How does an antibody grip a surface where a tryptophan and several greasy side chains lie among charged groups? It must cover the nonpolar parts without stranding the charges. That is the problem posed by this site on a ferrous iron transporter FeoA-like domain-containing protein from the Bacteroidota/Chlorobiota group. Every structure here is predicted, and every verdict on binding is computed from those structures rather than measured.

The target: MRLSEAPSNVELLVCEIRTGKEGKRKLNNLGIRTDELLLKISEAKWGPILVKPLSNGNSKIAIGRGIANKIEVSYDG

The starting antibody Fv: VH: QVQLVQSGAEVKKPGASVKVSCKASGYIDTKAYNSWVRQAPGQGLEWMGVILFGDVKKYAQKLQGRVTMTTDTSTSTAYMELRSLRSDDTAVYYCARTSSDDPEVWGQGTTVTVSS VL: DIQMTQSPSSLSASVGDRVTITCRASEDIEDLVSWYQQKPGKAPKLLIYAADNLQTGVPSRFSGSGSGTDFTLTISSLQPEDFATYYCQQYANWFTFGQGTKLEIK

Computed backbone of the complex, before any changes:
């Protein structure tokens, strides 16, 4: 499912990043990588999304909803 | 219902700074974000920046280096400071709050006039 | 940066008319557009998000449509209180407003 549609406060596995090479590199530098976990902290009904990559445990990162739509995630249901 | 009340009008000289406050009169959902938007006389809306969850910020590129947005959760107040003012910074400055469940709320606006 | 181009820049209409305002994005933004209404001396008011989702409390005569690059705000039967300036806004990559469309009484 797309990160924009995923539940908040659930551990999400990053399955695929469809942003192109440069977008993927920027996300990787922020700790958002394929096969790594992140937490969706909160979001309004629309607009940007706040996440926390769990690989380094600390940093909150804001990403645009267009980018979040290109990140595929999964979680244990 | 949450209301946003902004500080009063300001008159400044070029090169000065201005700090506009935006106080929420009710409960603030920590899952919300606060935006700042300005509007020069007779012009359209210009997005200035956003602060998410009280600490993660993004500013419009043209304002990067001149603007600082902060929050004080103990007083439920957001702040926007614009430095090195120029005459083309004359505008009405709005704060807005967008949340997960509530309608988006805007402050009444703060007129900032920059004149020599 | 994503540019938002509104048209027309102004429009005259009568009470009861059907009005259409358009907005074009400089790149594909899916449905990530919102529409705002602003009356003179007042703060903007959110009408629509995600291209076609009506904000709570907005009258049903307002509707939105579009996806990709071309978006439309429609008012099906103008009321006296609808004379205002309308803005589109993209939120795919942070935020950008269109230049606005002023809707005036004929």
């Amino acid at each position: 499912m797309r990160l924009s549609e995923a539940p908040s406060n659930v551990e999400l596995l990053v399955c695929e990043i469809r942003t192109g090479k440069e977008g993927k590199r920027k996300l990787n530098n922020l700790g958002i990588r394929t096969d790594e976990l992140l937490l969706k902290i909160s979001e309004a009904k629309w607009g940007p999304i706040l996440v926390k990559p769990l690989s380094n445990g600390n940093s909150k990162i804001a990403i645009g909803r267009g980018i979040a739509n290109k990140i595929e995630v999964s979680y244990d249901g | 219902q949450v209301q946003l009340v902004q500080s009063g009008a300001e008159v400044k000289k070029p090169g000065a700074s201005v700090k506009v406050s935006c106080k929420a009169s009710g409960y603030i959902d920590t899952k919300a974000y606060n935006s700042w938007v300005r509007q020069a006389p007779g012009q359209g809306l210009e997005w200035m920046g956003v602060i998410l969850f009280g600490d993660v910020k993004k500013y419009a590129q043209k304002l990067q280096g001149r603007v600082t947005m902060t929050t004080d959760t103990s007083t439920s107040t957001a702040y926007m400071e614009l430095r090195s003012l120029r005459s083309d910074d004359t505008a009405v400055y709005y704060c807005a709050r967008t949340s997960s469940d509530d309608p988006e709320v805007w402050g009444q606006g703060t007129t900032v006039t920059v004149s020599s | 940066d994503i540019q938002m181009t509104q048209s027309p820049s102004s429009l005259s209409a009568s009470v009861g008319d059907r009005v259409t305002i358009t907005c074009r994005a400089s790149e594909d933004i899916e449905d990530l557009v919102s529409w705002y209404q602003q009356k003179p001396g007042k703060a903007p008011k959110l009408l629509i998000y995600a291209a076609d989702n009506l904000q709570t409390g907005v009258p049903s005569r307002f509707s939105g449509s579009g996806s990709g690059t071309d978006f439309t705000l429609t008012i099906s039967s103008l009321q006296p209180e609808d004379f205002a300036t309308y803005y589109c806004q993209q939120y795919a990559n942070w935020f950008t407003f269109g230049q606005g469309t002023k809707l005036e009484i004929k």

Numbering runs sequentially along each chain, not by an antibody convention. Each trial is compared with the parent sequence, the best design so far.

## Trial 1: Light CDR3

Do light Y91S, A92P and F95Y improve, impair or maintain binding? They likely impair it severely. The variant has no reliable pose, so we can only reason from the parent. There, light Tyr91 and Phe95 pack against target Trp46, and light Ala92 makes a backbone hydrogen bond with target Gly66. Serine removes a ring and proline constrains the backbone; either could be costly.

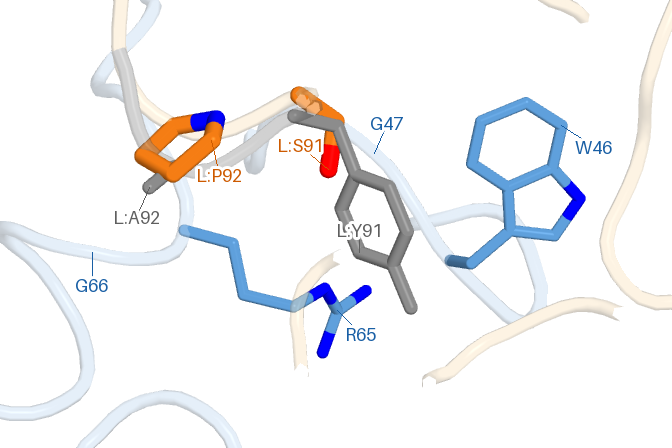
Light A92P and Y91S are laid onto the parent's pose near target Trp46, Gly47, Arg65 and Gly66, with old side chains gray, new ones orange and target residues blue. These views use one predicted model apiece and draw its polar contacts as dashes; the description keeps to bonds found in a majority of the models.

## Trial 2: Heavy 100, light 32

Would heavy S100M with light L32Y count as affinity maturation? No, predicted affinity erodes sharply. In the parent, heavy Ser100 only grazes target residues 43 to 45, while light Leu32 rests against target Arg65. A tyrosine might crowd that arginine, but without a dependable pose this remains a guess.

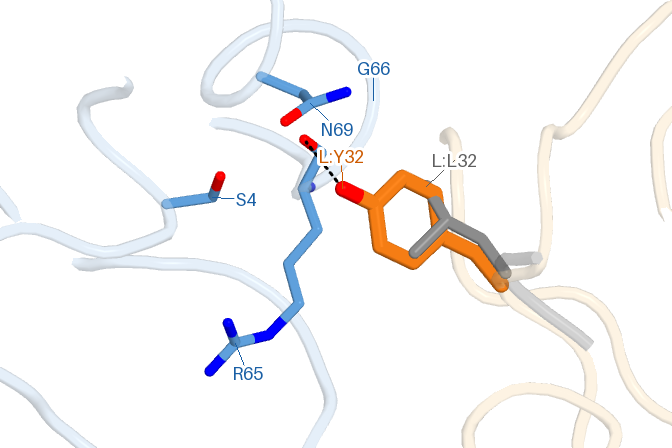
Light L32Y is shown with target Arg65, Gly66 and Asn69.

## Trial 3: Two light tyrosines

Is predicted binding lower or higher after light Y49G and Y91K? Lower. Both tyrosines pack against target Trp46 in the parent. Gly49 makes no lasting contact, Lys91 merely brushes target Arg65, a like charge, and light Leu46 also loses the tryptophan. Stripping the walls from around that large ring probably explains the decline.

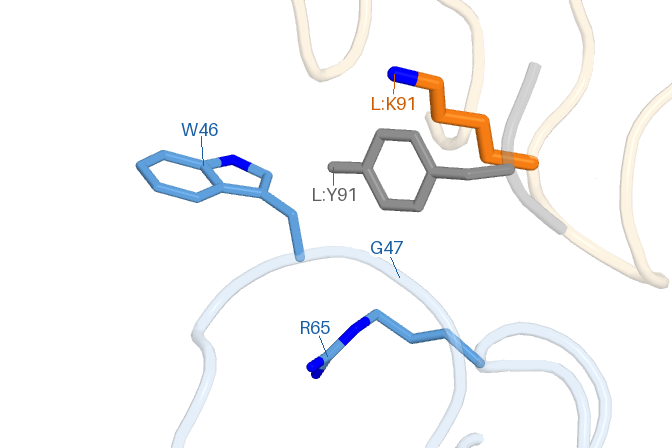
Light Y91K is shown with target Trp46, Gly47 and Arg65.

## Trial 4: Heavy 52 and 100, light 95

What do heavy L52A, heavy S100N and light F95L do to binding? They likely impair it. Heavy Leu52 covers target Pro48 and Ala62, whereas alanine scarcely reaches target Leu50. Light Leu95 gives up the phenylalanine's contacts with target Trp46 and Pro48, and heavy Asn100 stays as peripheral as serine. The suspected cost is lost nonpolar cover over the proline.

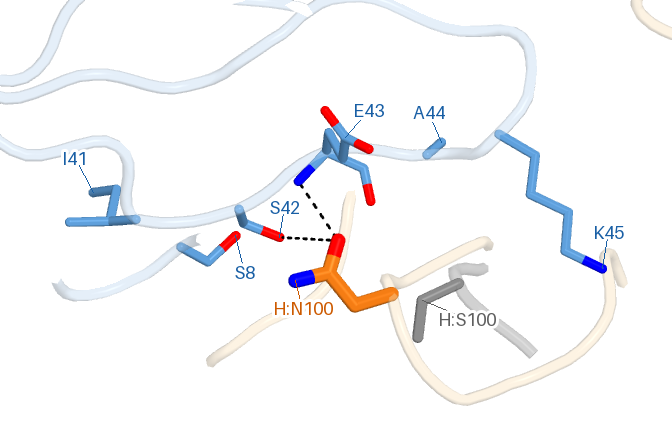
Heavy S100N is shown with target Glu43, Ala44 and Lys45.

## Trial 5: Heavy 100, light 92

Do heavy S100K and light A92S mature affinity? Yes, according to the prediction. Heavy Lys100 packs against target Glu43, which serine hardly reaches, bringing positive charge toward an acid. Light Ser92 keeps the backbone hydrogen bond to target Gly66 and adds one to Arg65. Heavy Tyr33 also trades its bond to the target's Trp46 backbone for bonds to Ser42 and the Pro48 backbone. We cannot divide the credit, and both mutations enter the parent sequence.

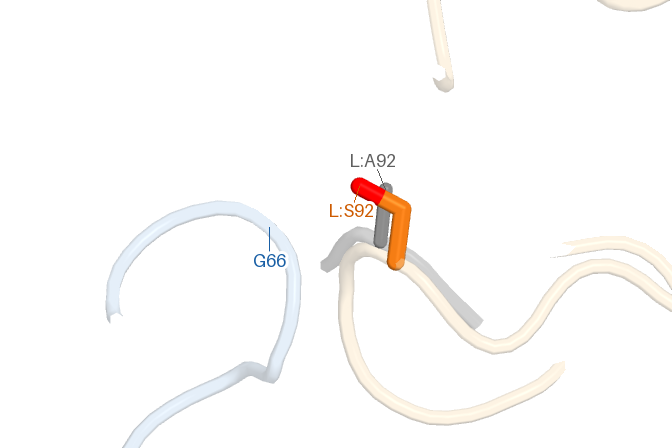
Light A92S is shown with target Gly66.

## Trial 6: Heavy 33 and 56

Does modelled binding rise or fall with heavy Y33L and V56P? It falls. Leu33 still packs on target Ala44 and Pro48, but has no hydroxyl to continue the tyrosine's hydrogen bonds. Pro56 abandons valine's contacts with target Leu50 and Lys60, and heavy Asp55 loses its salt bridge to that lysine. Either mutation could be responsible.

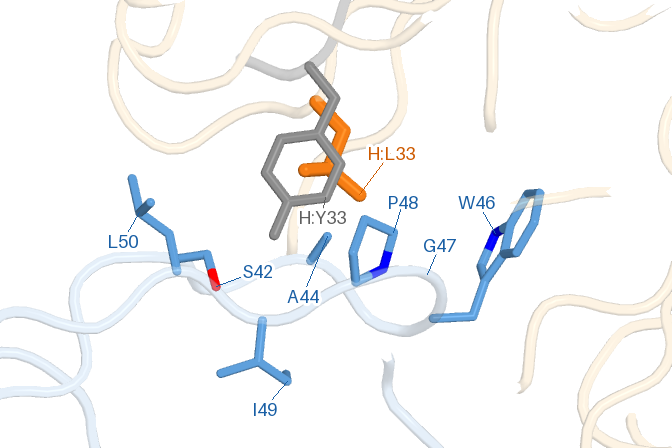
Heavy Y33L is shown with target Ser42, Ala44, Gly47 and Pro48.

## Trial 7: Heavy 55, light 91

Will heavy D55Y and light Y91F improve, impair or maintain binding? They likely impair it. Light Phe91 preserves the tyrosine's packing on target Trp46, Gly47 and Arg65. Heavy Tyr55, however, replaces a salt bridge to target Lys60 with a hydrogen bond and packing, while heavy Tyr33 loses target Ser42. A neutral ring may be a poorer partner for lysine than a carboxylate.

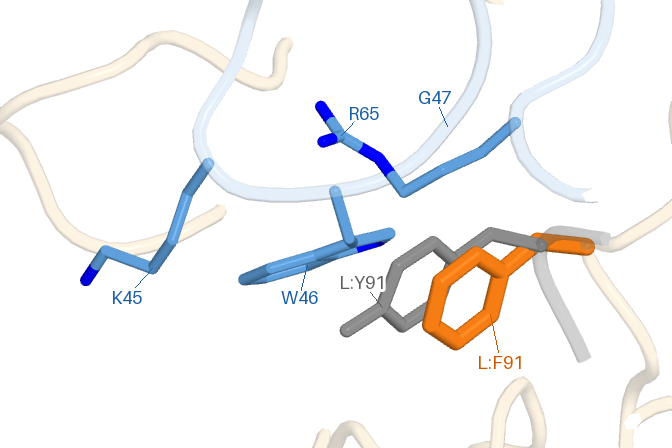
Light Y91F is shown with target Trp46, Gly47 and Arg65.

## Trial 8: Heavy 55, light 95

Is heavy D55G with light F95Y an affinity-maturing change? No, it is predicted to erode affinity. Glycine forfeits the salt bridge to target Lys60 and offers nothing in return. Light Tyr95 stays on target Gly47 and Pro48 but leaves Trp46. Both trials that remove this acid fare worse, which suggests, without proving, that the charge pair matters.

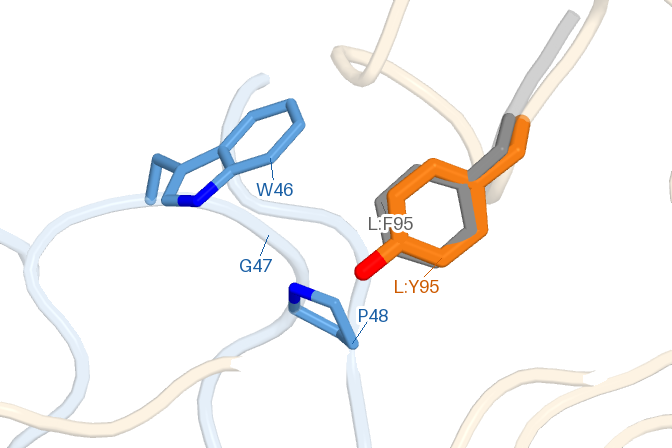
Light F95Y is shown with target Trp46, Gly47 and Pro48.

## Trial 9: Heavy 54, light 94

Is computed binding lower or higher after heavy G54D and light W94F? Higher. Light Trp94 touches target Pro48 in the parent, and the smaller phenylalanine reaches Ala62 as well, perhaps by seating better. Heavy Asp54, like the glycine, has no stable contact here, so the contacts do not explain any share it has in the gain. Both mutations are carried forward.

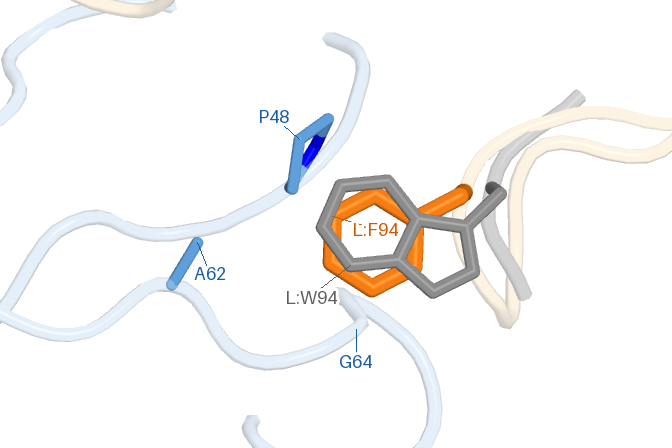
Light W94F is shown with target Pro48, Ala62 and Gly64.

## Trial 10: Heavy 33, light 91 and 94

How should binding respond to heavy Y33F with light Y91N and F94K? It likely suffers badly. No trustworthy pose emerges, but consider what is removed: heavy Tyr33's hydroxyl, light Tyr91's ring against target Trp46, and light Phe94's ring against target Pro48 and Ala62. Asparagine and lysine are plausibly poor substitutes on such nonpolar surfaces.

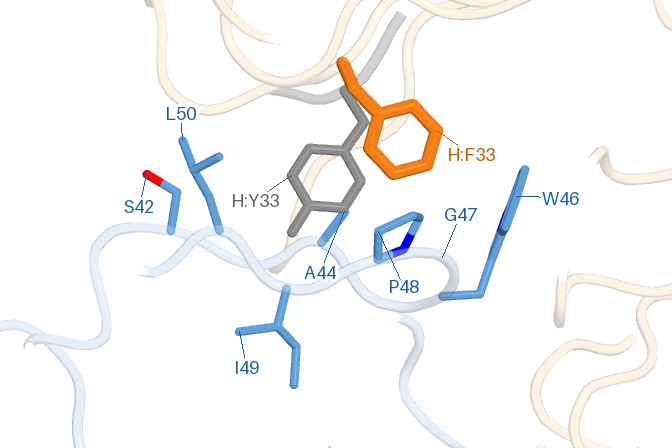
Heavy Y33F is shown with target Ser42, Ala44 and Pro48.

## Trial 11: Light 33 and 95

Would light V33L and F95Y mature affinity? No, the expected affinity drops. Light residue 33 has no settled target contact before or after, and Tyr95 keeps the phenylalanine's packing on target Trp46, Gly47 and Pro48. Heavy Leu52 does slip off Pro48, possibly an indirect effect, but the contacts say little about why.

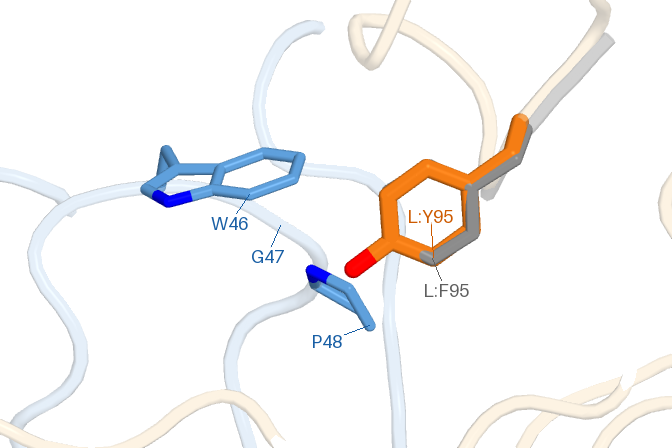
Light F95Y is shown with target Trp46, Gly47 and Pro48.

## Trial 12: Heavy 52, light 30

Is predicted binding lower or higher with heavy L52G and light E30K? Much lower. Glycine surrenders leucine's packing on target Pro48, Leu50 and Ala62, and neighbouring heavy Phe53 loses its contacts too. Light Glu30 makes a salt bridge with target Arg2 and a hydrogen bond with Asn69; lysine instead sets a positive charge beside that arginine. A new salt bridge from heavy Lys100 to target Glu43 apparently cannot compensate.

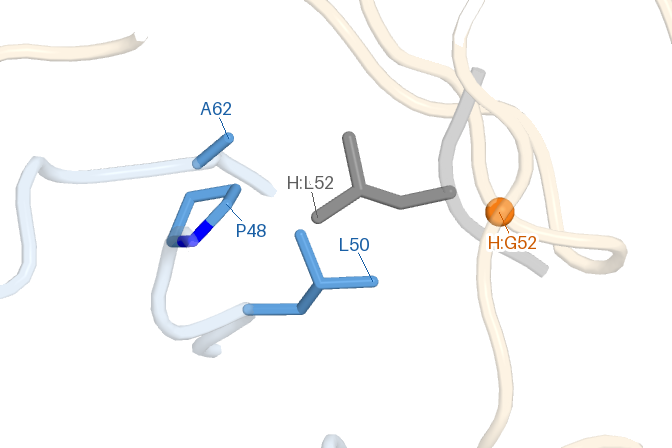
Heavy L52G is shown with target Pro48, Leu50 and Ala62.

## Trial 13: Heavy 52, light 32

Do heavy L52Q and light L32V improve, impair or maintain binding? They likely impair it greatly. Glutamine would put a polar amide where heavy Leu52 meets the target's nonpolar patch, and valine may fall short of target Arg65, which light Leu32 touches. The pose is too uncertain to test either idea.

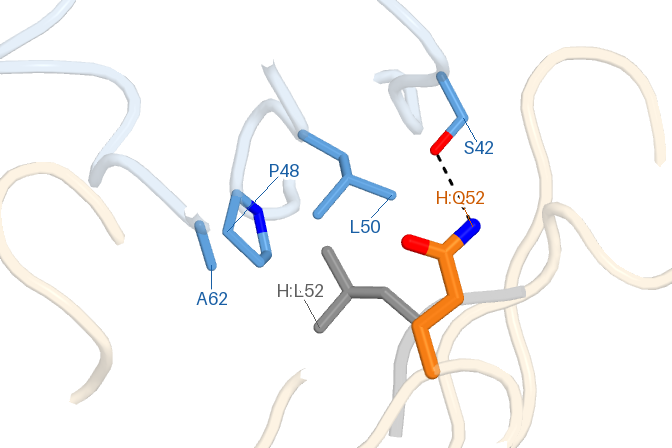
Heavy L52Q is shown with target Pro48, Leu50 and Ala62.

## Trial 14: Heavy 53 and 58, light 95

Do heavy F53P, heavy K58H and light F95Y amount to affinity maturation? Yes, predicted affinity rises. Heavy Pro53 keeps target Leu50 while releasing Ile41 and Ser42, and heavy residue 58 remains out of contact. Light Tyr95 holds target Gly47 and Pro48 but not Trp46, and heavy Tyr33 gains Gly47. Proline may stiffen the loop usefully, though the contacts give no clear explanation. All three join the parent sequence, including F95Y, whose earlier setbacks may reflect its companions.

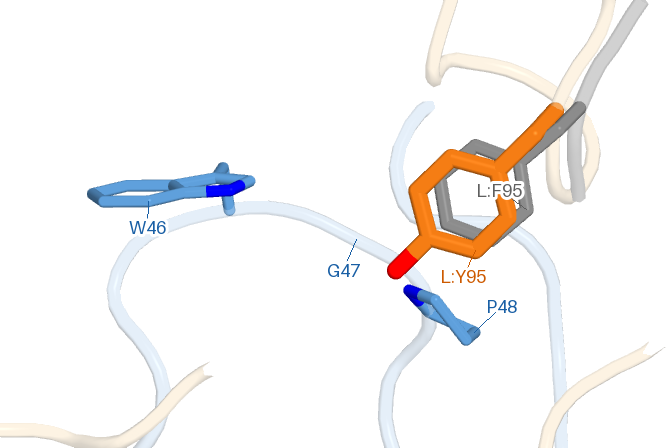
Light F95Y is shown with target Trp46, Gly47 and Pro48.

## Trial 15: Heavy 53, light 30 and 94

Which way does modelled binding move after heavy P53E with light E30D and F94Y? Steeply down. Heavy Glu53 exchanges packing on target Leu50 for a hydrogen bond to Ser42. Light Tyr94 keeps target Pro48 and Ala62. Light Asp30 loses the salt bridge to target Arg2 and barely reaches Asn69, suggesting that the same charge on a shorter side chain is not enough.

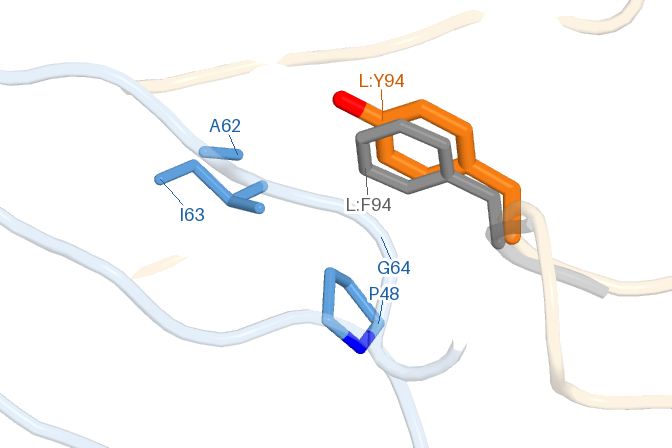
Light F94Y is shown with target Pro48, Ala62 and Gly64.

## Trial 16: Heavy 56, light 92

What should we expect of binding with heavy V56W and light S92H? It likely weakens greatly. Heavy Trp56 extends valine's contact with target Leu50 to Lys60 and Ala62, and light His92 keeps both backbone hydrogen bonds while packing on target Gly66. Yet heavy Leu52 loses target Ala62, and heavy Pro53 loses Leu50. The added bulk may displace well-fitted neighbours.

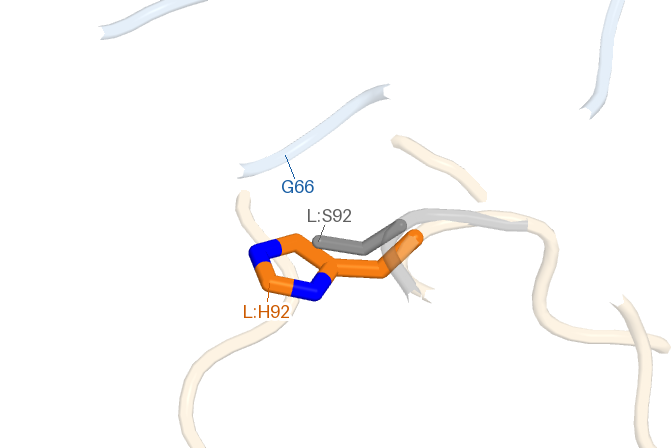
Light S92H is shown with target Gly66.

## What the target asks for

The best design comes from trial 14, and its predicted binding is far better than the start's, with a confidently modelled interface. It carries heavy F53P, G54D, K58H and S100K, and light A92S, W94F and F95Y.

Its sequence: VH: QVQLVQSGAEVKKPGASVKVSCKASGYIDTKAYNSWVRQAPGQGLEWMGVILPDDVKHYAQKLQGRVTMTTDTSTSTAYMELRSLRSDDTAVYYCARTSKDDPEVWGQGTTVTVSS VL: DIQMTQSPSSLSASVGDRVTITCRASEDIEDLVSWYQQKPGKAPKLLIYAADNLQTGVPSRFSGSGSGTDFTLTISSLQPEDFATYYCQQYSNFYTFGQGTKLEIK

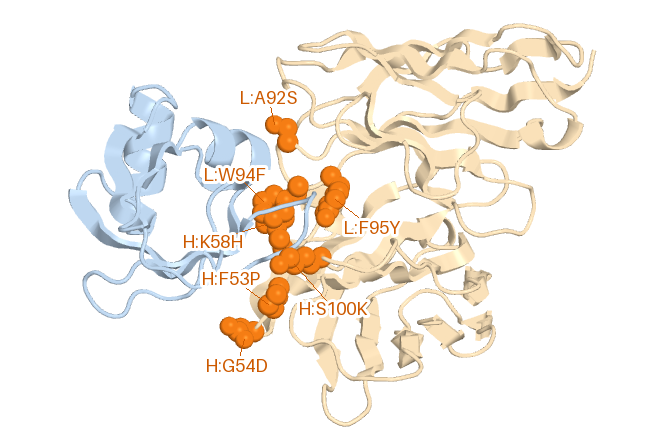
The final complex shows the target in pale blue, the binder in pale orange and side chains that differ from the start as orange spheres.

So what do the predictions favor? Since mutations come in groups, each preference is an inference. Target Trp46 wants enclosure by light Tyr91, Tyr49 and Leu46 and heavy Thr98. The patch at target Pro48, Leu50 and Ala62 favors heavy Leu52, compact nonpolar residues at heavy 53 and 56, and aromatic rings at light 94 and 95. Heavy Tyr33 supplies both packing and hydrogen bonds.

Around that core, the models favor glutamate at light 30 for target Arg2, lysine at heavy 100 near target Glu43, and an acid facing target Lys60, a role heavy Asp54 fills in the final model. Light Leu32 rests on target Arg65, and a small residue at light 92 pairs with the target backbone.

The predictions argue against shrinking heavy 52 or making it polar, removing the ring at light 91, shortening or reversing the charge at light 30, and adding bulk at heavy 56 and light 92 together.